User: An arginine on a strand of the target, a putative ferredoxin from Acinetobacter calcoaceticus, lies among the side chains of a designed nanobody.

Target: MLSQVATPDECLRCGACCAHFRVSFYWAEAELMEEHLVEPLTPVYSCMRGTNQPEPRCQALTGEIGKEVGCSIYAVRSSTCREVQIADEQCNKARLAHQLIPLIQVSPADSENDHDYDQVS

Starting nanobody: EVKLVESGGGLVQPGGSLRLSCAASGFTVSDVEMAWYRQTPGKQRDLVADIYSDGPIYYGDSVKGRFTISRDNTKNTVYLQMNSLKPEDTAVYYCTAWRVLHSGFLQRPLSWGQGTQVTVSS

Modelled complex:
Amino acid sequence: MLSQVATPDECLRCGACCAHFRVSFYWAEAELMEEHLVEPLTPVYSCMRGTNQPEPRCQALTGEIGKEVGCSIYAVRSSTCREVQIADEQCNKARLAHQLIPLIQVSPADSENDHDYDQVS
Amino acid sequence: EVKLVESGGGLVQPGGSLRLSCAASGFTVSDVEMAWYRQTPGKQRDLVADIYSDGPIYYGDSVKGRFTISRDNTKNTVYLQMNSLKPEDTAVYYCTAWRVLHSGFLQRPLSWGQGTQVTVSS
């Protein structure tokens, strides 16, 4: 079996997206976050600290990818983080890069769940 | 396959000029965000110049007005023209490439160059 049906709580055991992409947003969003978790990227944009590098890892990511993870600032996470969808192409690229089984979403008519990162600070 | 090669670094006196080149293969420079960063030992990397595929250009505060980033699509190369160089510009300069994804502000790193040393000393 090379895939797995997505469940609402899978992101609590995953964390791959938080360690695969640079997460950027307008500088004004960084003002809602603790200073040590964000950094300037350009005069207009900020990013999550740890994500502007060849092998990104968000500093707000707690725990161990693939076992148990959380986001230390879940309630105030960036709009960029809120737009990530479970089992989409980018989610699965990140999972594969971290040697996790890709997720599949059942058809929209059969699925009761639409998922954002479900992380607790 | 995806590769960035920086060149043009060297030793130069204060007030001098250098042009750094970043030749890309495996992707087209006009389709991605390209950026120059610099780093001195023991310090965080600094943004030098950033050029987005849709046109916007940003500079770090310490280099604005002195450095210019540009693209040459026929050579698939990005340049950093560095004028009025100062000792504090001494660093390793890295060319980087990023694919901006449909979510807008989520970017995937494509490549990070090996770096080219720039030394500004009398």
């Amino acid at each position: 079996m090379l895939s797995q049906v997505a469940t609402p709580d899978e992101c609590l055991r995953c964390g791959a997206c938080c360690a695969h992409f640079r997460v950027s947003f307008y500088w004004a969003e960084a003002e809602l976050m603790e200073e040590h978790l964000v950094e300037p990227l350009t005069p207009v944009y900020s990013c999550m600290r740890g994500t502007n590098q060849p092998e990104p890892r968000c500093q707000a990511l707690t725990g161990e990818i693939g076992k148990e993870v959380g986001c230390s600032i879940y309630a105030v996470r960036s709009s960029t983080c809120r737009e990530v969808q479970i089992a989409d192409e980018q989610c699965n690229k990140a999972r594969l890069a971290h040697q996790l089984i890709p997720l599949i979403q059942v058809s929209p008519a059969d699925s009761e769940n639409d998922h954002d990162y479900d992380q607790v600070s | 396959e995806v590769k960035l090669v920086e060149s043009g670094g060297g030793l130069v006196q204060p007030g001098g000029s250098l042009r750094l080149s970043c030749a890309a293969s495996g992707f087209t420079v006009s389709d991605v965000e390209m950026a120059w960063y610099r780093q001195t030992p023991g310090k965080q990397r600094d943004l030098v110049a950033d050029i987005y595929s849709d046109g916007p250009i940003y500079y770090g505060d310490s280099v604005k007005g002195r450095f210019t980033i540009s693209r040459d699509n026929t050579k698939n190369t990005v340049y950093l023209q560095m004028n009025s160089l100062k000792p504090e510009d001494t660093a390793v300069y890295y060319c980087t490439a990023w694919r901006v994804l449909h979510s807008g502000f989520l970017q995937r790193p494509l490549s990070w160059g090996q770096g080219t040393q720039v030394t500004v000393s009398s």

How do they meet?

Reply: That arginine, target R22, touches binder E33, Y37, W98 and Q107, numbered sequentially along each chain rather than by an antibody scheme. All structures and binding changes here come from computation, not experiment.

User: Binder W98 rests against target R22 and N52, while Q107 hydrogen-bonds to target R22 and S24. Can W to S at position 98 with Q to S at position 107 be regarded as beneficial?

Reply: No, the pair is predicted to be highly detrimental. No reliable binding pose emerges. Shortening both CDR3 side chains may leave the arginine unsupported, though their effects cannot be separated.

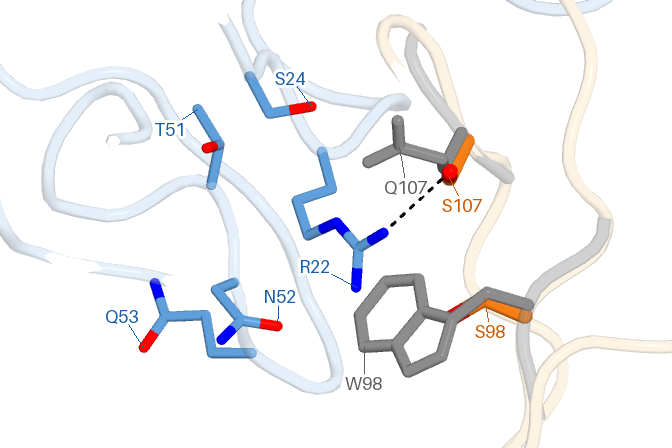
Serines at positions 98 and 107 near target R22, S24 and N52, with old side chains gray, new ones orange and target residues blue. The close-ups each come from a single predicted structure, whose polar contacts are dashed; the text goes by what most predictions agree on, which may be fewer bonds.

User: Binder F105 contacts target S24, F25, Y26, Y45 and T80, and P109 meets target P54 and P56. With F to H at position 105 and P to K at position 109, does the variant hold on as well?

Reply: Yes, and even better, by prediction, so it becomes the parent sequence. H105 keeps the backbone hydrogen bonds to target S24 and adds one through its side chain, while K109 bonds to the backbone of target P54. Either could explain the gain.

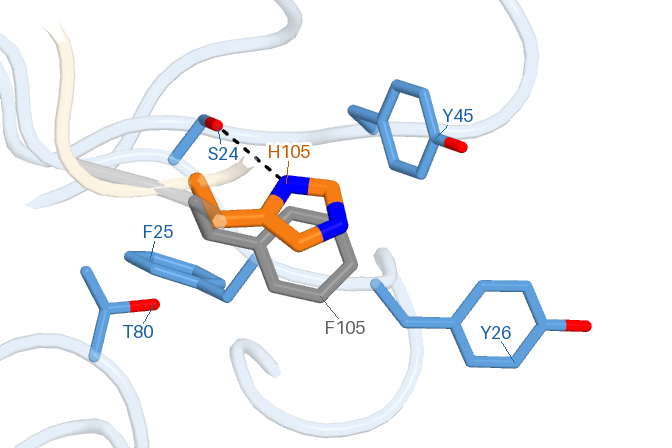
F to H at position 105, with target S24, Y45 and T80.

User: Binder W98 and Q107 touch target R22, and H105 bonds to target S24. Might W to E at position 98, H to M at position 105 and Q to E at position 107 give poorer binding?

Reply: Yes, far poorer binding is expected, with no dependable pose. Acids near an arginine look attractive, but perhaps cannot replace a broad ring and a neutral amide.

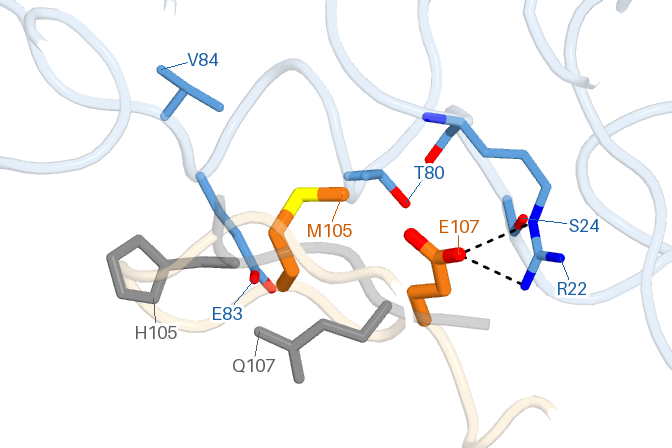
Methionine at 105 and glutamate at 107 near target R22, S24 and T80, with the old binder laid onto the new pose.

User: Binder G104 grazes target S24. Would G to H at position 104 raise or lower binding?

Reply: Lower it slightly, the prediction suggests. The histidine only brushes target Y45, and binder S103 loses its hydrogen bond to target E83, possibly because the loop adjusts.

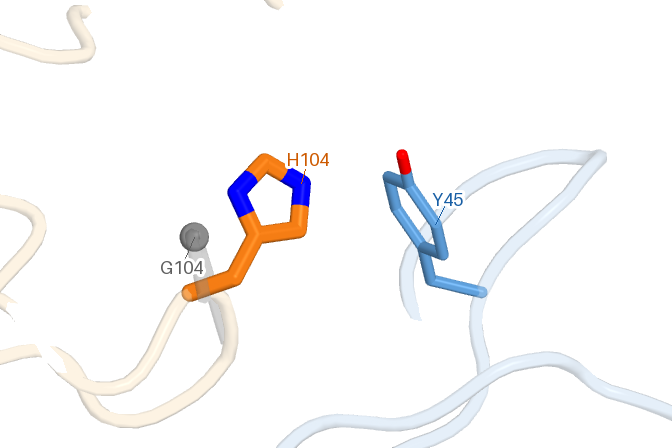
G to H at position 104, with target Y45.

User: In CDR2, binder Y58 lies across target T42, P43, V44 and Y45. How does Y to L at position 58 compare with the parent sequence?

Reply: Its predicted affinity falls far short. Leucine hardly reaches target T42, and several framework contacts disappear. The flat ring probably helps seat the nanobody against this loop.

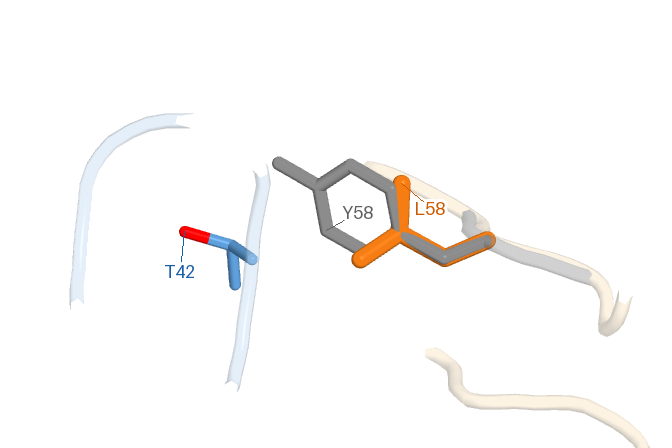
Y to L at position 58 near target T42, with the old binder laid onto the new pose.

User: Binder Y58 covers that loop, and S103 bonds to target E83. Do Y to T at position 58 and S to Y at position 103 make a weaker binder?

Reply: Yes, a weaker one, as modelled. T58 keeps only target P43. Y103 bonds to target D88 and leans on Q90, apparently too little to offset the missing ring at 58.

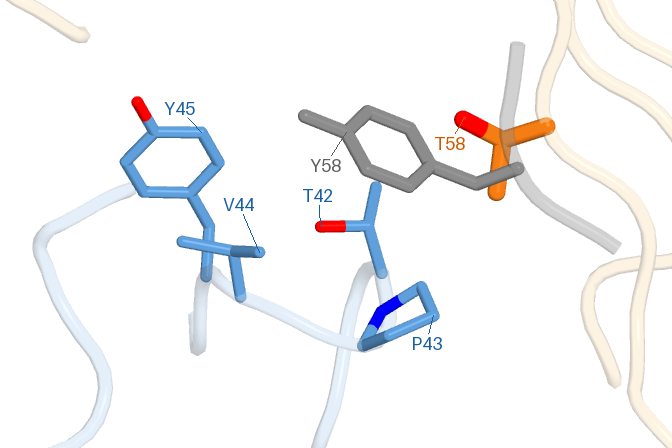
Y to T at position 58, with target T42 through Y45.

User: Binder L106 nestles among target F21, T80, V84 and Q90. Is L to M at position 106 beneficial?

Reply: No, it is predicted to be slightly detrimental. Methionine retains only target F21 and T80, suggesting that branched leucine fits this largely nonpolar patch better.

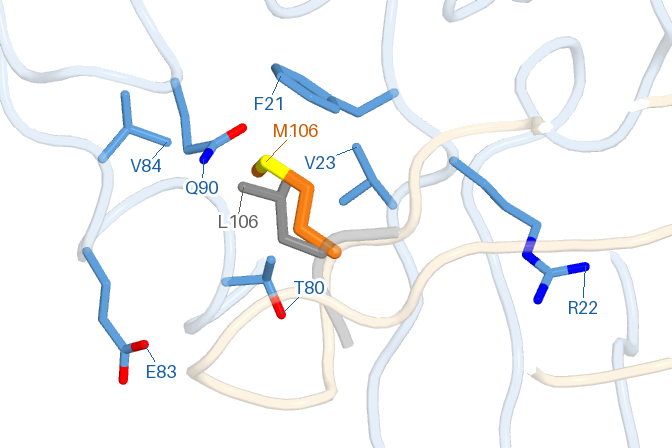
L to M at position 106, with target F21, T80, V84 and Q90.

User: Binder L106 fills that patch, beside the bond from S103 to target E83. With S to K at position 103 and L to M at position 106, does the variant hold on as well?

Reply: Yes, about as well, by prediction. K103 scarcely meets target E83, and M106 again misses target V84 and Q90. A new bond from binder Q44 to target R49 may compensate. Neither mutation is kept.

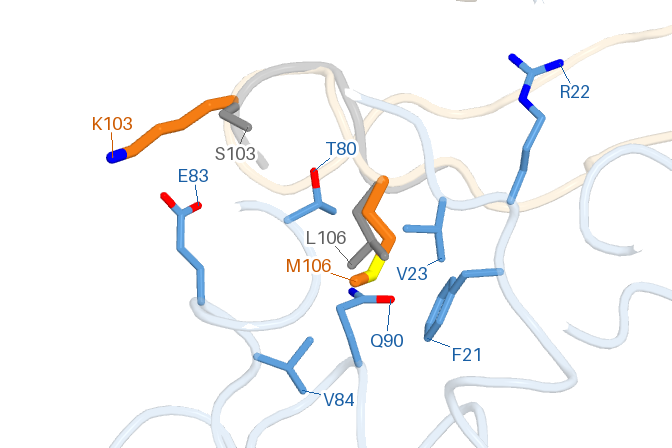
Lysine at 103 and methionine at 106, with target F21, T80 and E83.

User: Binder H105 touches target S24, Y45 and T80. Might reverting it, H to F at position 105, weaken binding?

Reply: No, predicted binding is similar, and H105 stays. Phenylalanine keeps the backbone bonds and trades the side-chain bond for contact with target F25. This points to K109 as the source of the earlier gain.

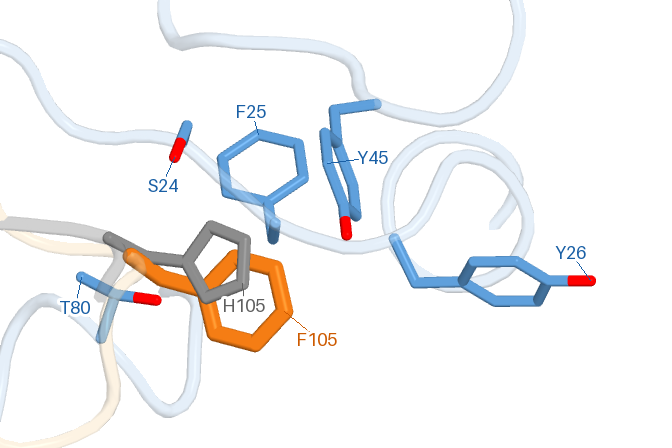
H to F at position 105, with target S24, F25 and Y45.

User: Binder Y59 skims target P43, W98 lies against target R22, and H102 has no lasting partner. Would Y to F at position 59, W to T at position 98 and H to L at position 102 raise or lower binding?

Reply: Lower it greatly, by prediction, leaving no trustworthy pose. Replacing W98 is the common thread in the variants that lose their pose, though none isolates it.

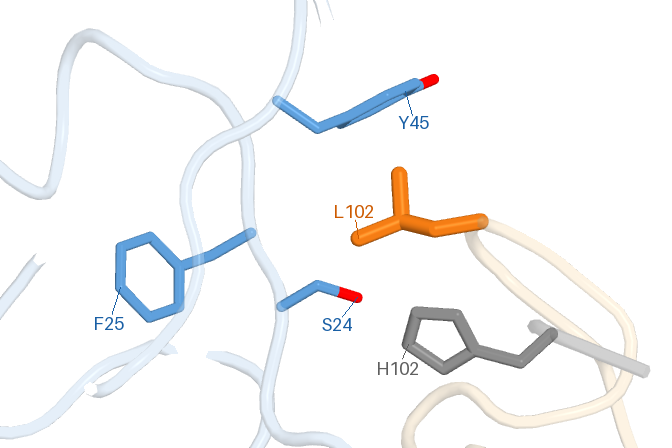
H to L at position 102 near target S24, F25 and Y45, with the old binder laid onto the new pose.

User: Binder H102 is largely free, while L106 sits against target F21 and its surroundings. How do H to N at position 102 and L to F at position 106 compare with the parent sequence?

Reply: The variant falls short in computed affinity. N102 grazes target D88, and F106 reaches target V23 but loses Q90. Hydrogen bonds to target S24 and N52 vanish, so the larger ring may displace its neighbours.

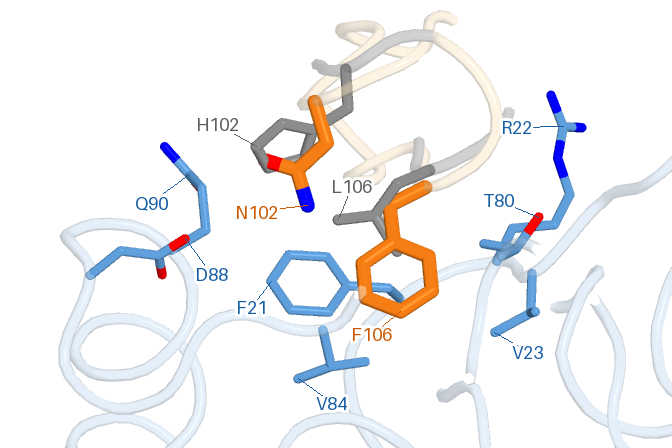
Asparagine at 102 and phenylalanine at 106, with target F21, V23 and D88.

User: Binder D54 makes no consistent target contact. Does D to G at position 54 make a weaker binder?

Reply: Not weaker, just about equivalent in the prediction. Glycine also stays clear of the target, which probably explains it. The parent sequence stands.

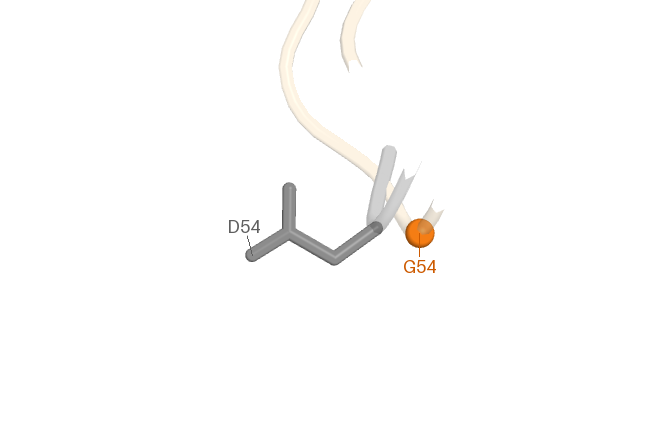
D to G at position 54, with no target residue near enough to draw.

User: Binder Q107 hydrogen-bonds to target R22 and S24. Can Q to E at position 107 alone be considered beneficial?

Reply: No, it is predicted to be detrimental, despite a new salt bridge to target R22. Binder R45, L47 and Y58 each lose a contact. The arginine already pairs with binder E33, so another acid may not repay the cost of shedding water.

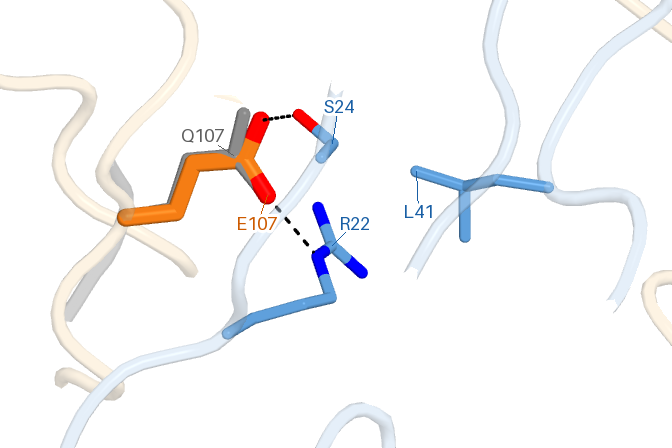
Q to E at position 107, with target R22, S24 and L41.

User: Binder E33 forms that salt bridge, and Y58 spans target T42 through Y45. With E to D at position 33 and Y to V at position 58, does the variant hold on as well?

Reply: No, it is expected to hold on far less well. D33 hardly reaches target R22, and V58 covers only target T42 and P43. Both side chains seem too short.

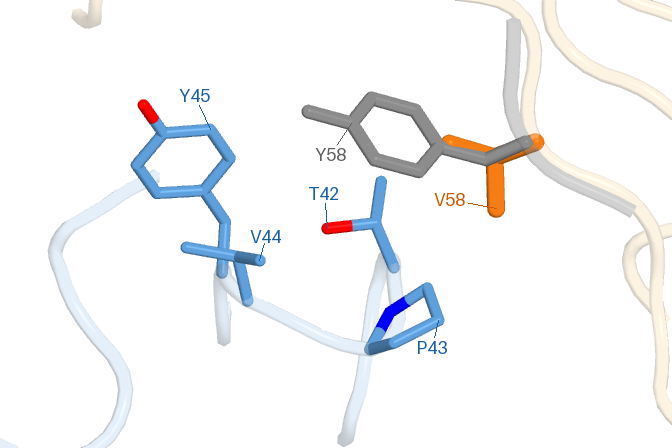
Y to V at position 58, with target T42 through Y45.

User: Binder H102 lacks a steady partner, G104 grazes target S24, and R108 rests on target F21. Might H to S at position 102, G to H at position 104 and R to E at position 108 give poorer binding?

Reply: No, slightly better binding is predicted, and this becomes the parent sequence. E108 forms a salt bridge with target K93 and a hydrogen bond with target H20. H104 bonds to target E83, which S102 brushes. Reversing the charge beside a lysine plausibly helps, but no mutation can take sole credit.

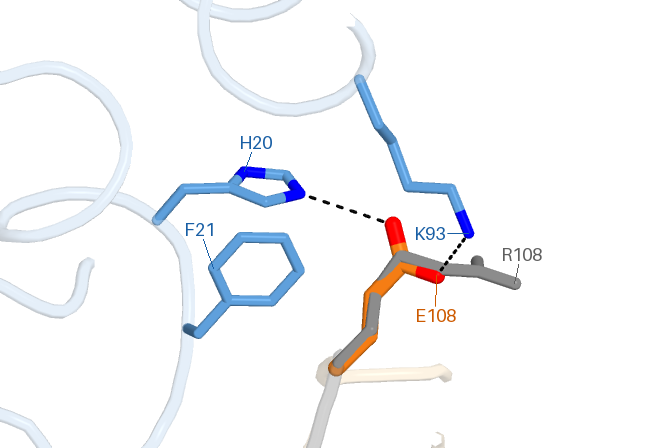
R to E at position 108, with target H20, F21 and K93.

User: Binder Y52 leans on target Y45. Would Y to E at position 52 raise or lower binding?

Reply: Raise it, according to the prediction, so the mutation is kept. E52 has no stable target contact, though binder H104 now meets target S79 and H105 regains a bond to target S24. The contacts do not clearly explain the gain.

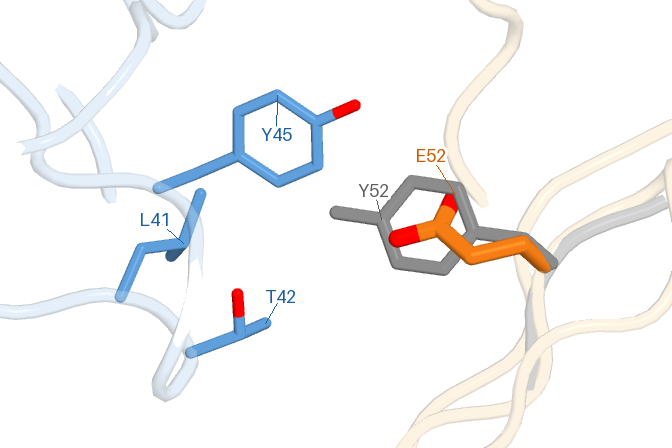
Y to E at position 52, with target L41, T42 and Y45.

User: Which design comes out best overall?

Reply: This one, predicted to bind far better than the start, with a confidently modelled interface. It carries E52, S102, H104, H105, E108 and K109.

Final nanobody: EVKLVESGGGLVQPGGSLRLSCAASGFTVSDVEMAWYRQTPGKQRDLVADIESDGPIYYGDSVKGRFTISRDNTKNTVYLQMNSLKPEDTAVYYCTAWRVLSSHHLQEKLSWGQGTQVTVSS

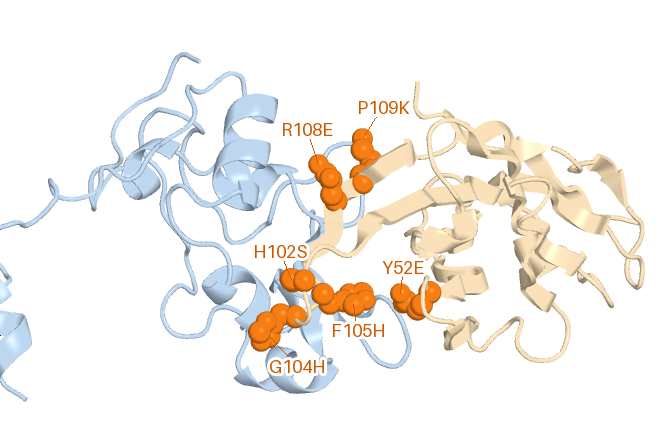
The final complex, target pale blue and binder pale orange, with side chains that differ from the start as orange spheres.

User: What does this target want from a binder?

Reply: The predictions favor surrounding target R22 with a long acid at binder position 33, aromatics at 37 and 98, and neutral glutamine at 107. They favor tyrosine at 58 across the target's T42 loop, leucine at 106 against target F21, and either histidine or phenylalanine at 105, backbone-bonded to target S24. Lysine at 109 and glutamate at 52 also appear useful, as does glutamate at 108 together with S102 and H104.

They argue against smaller, nonaromatic residues at 58, an acid at 107 and, less certainly, replacing binder W98 or L106.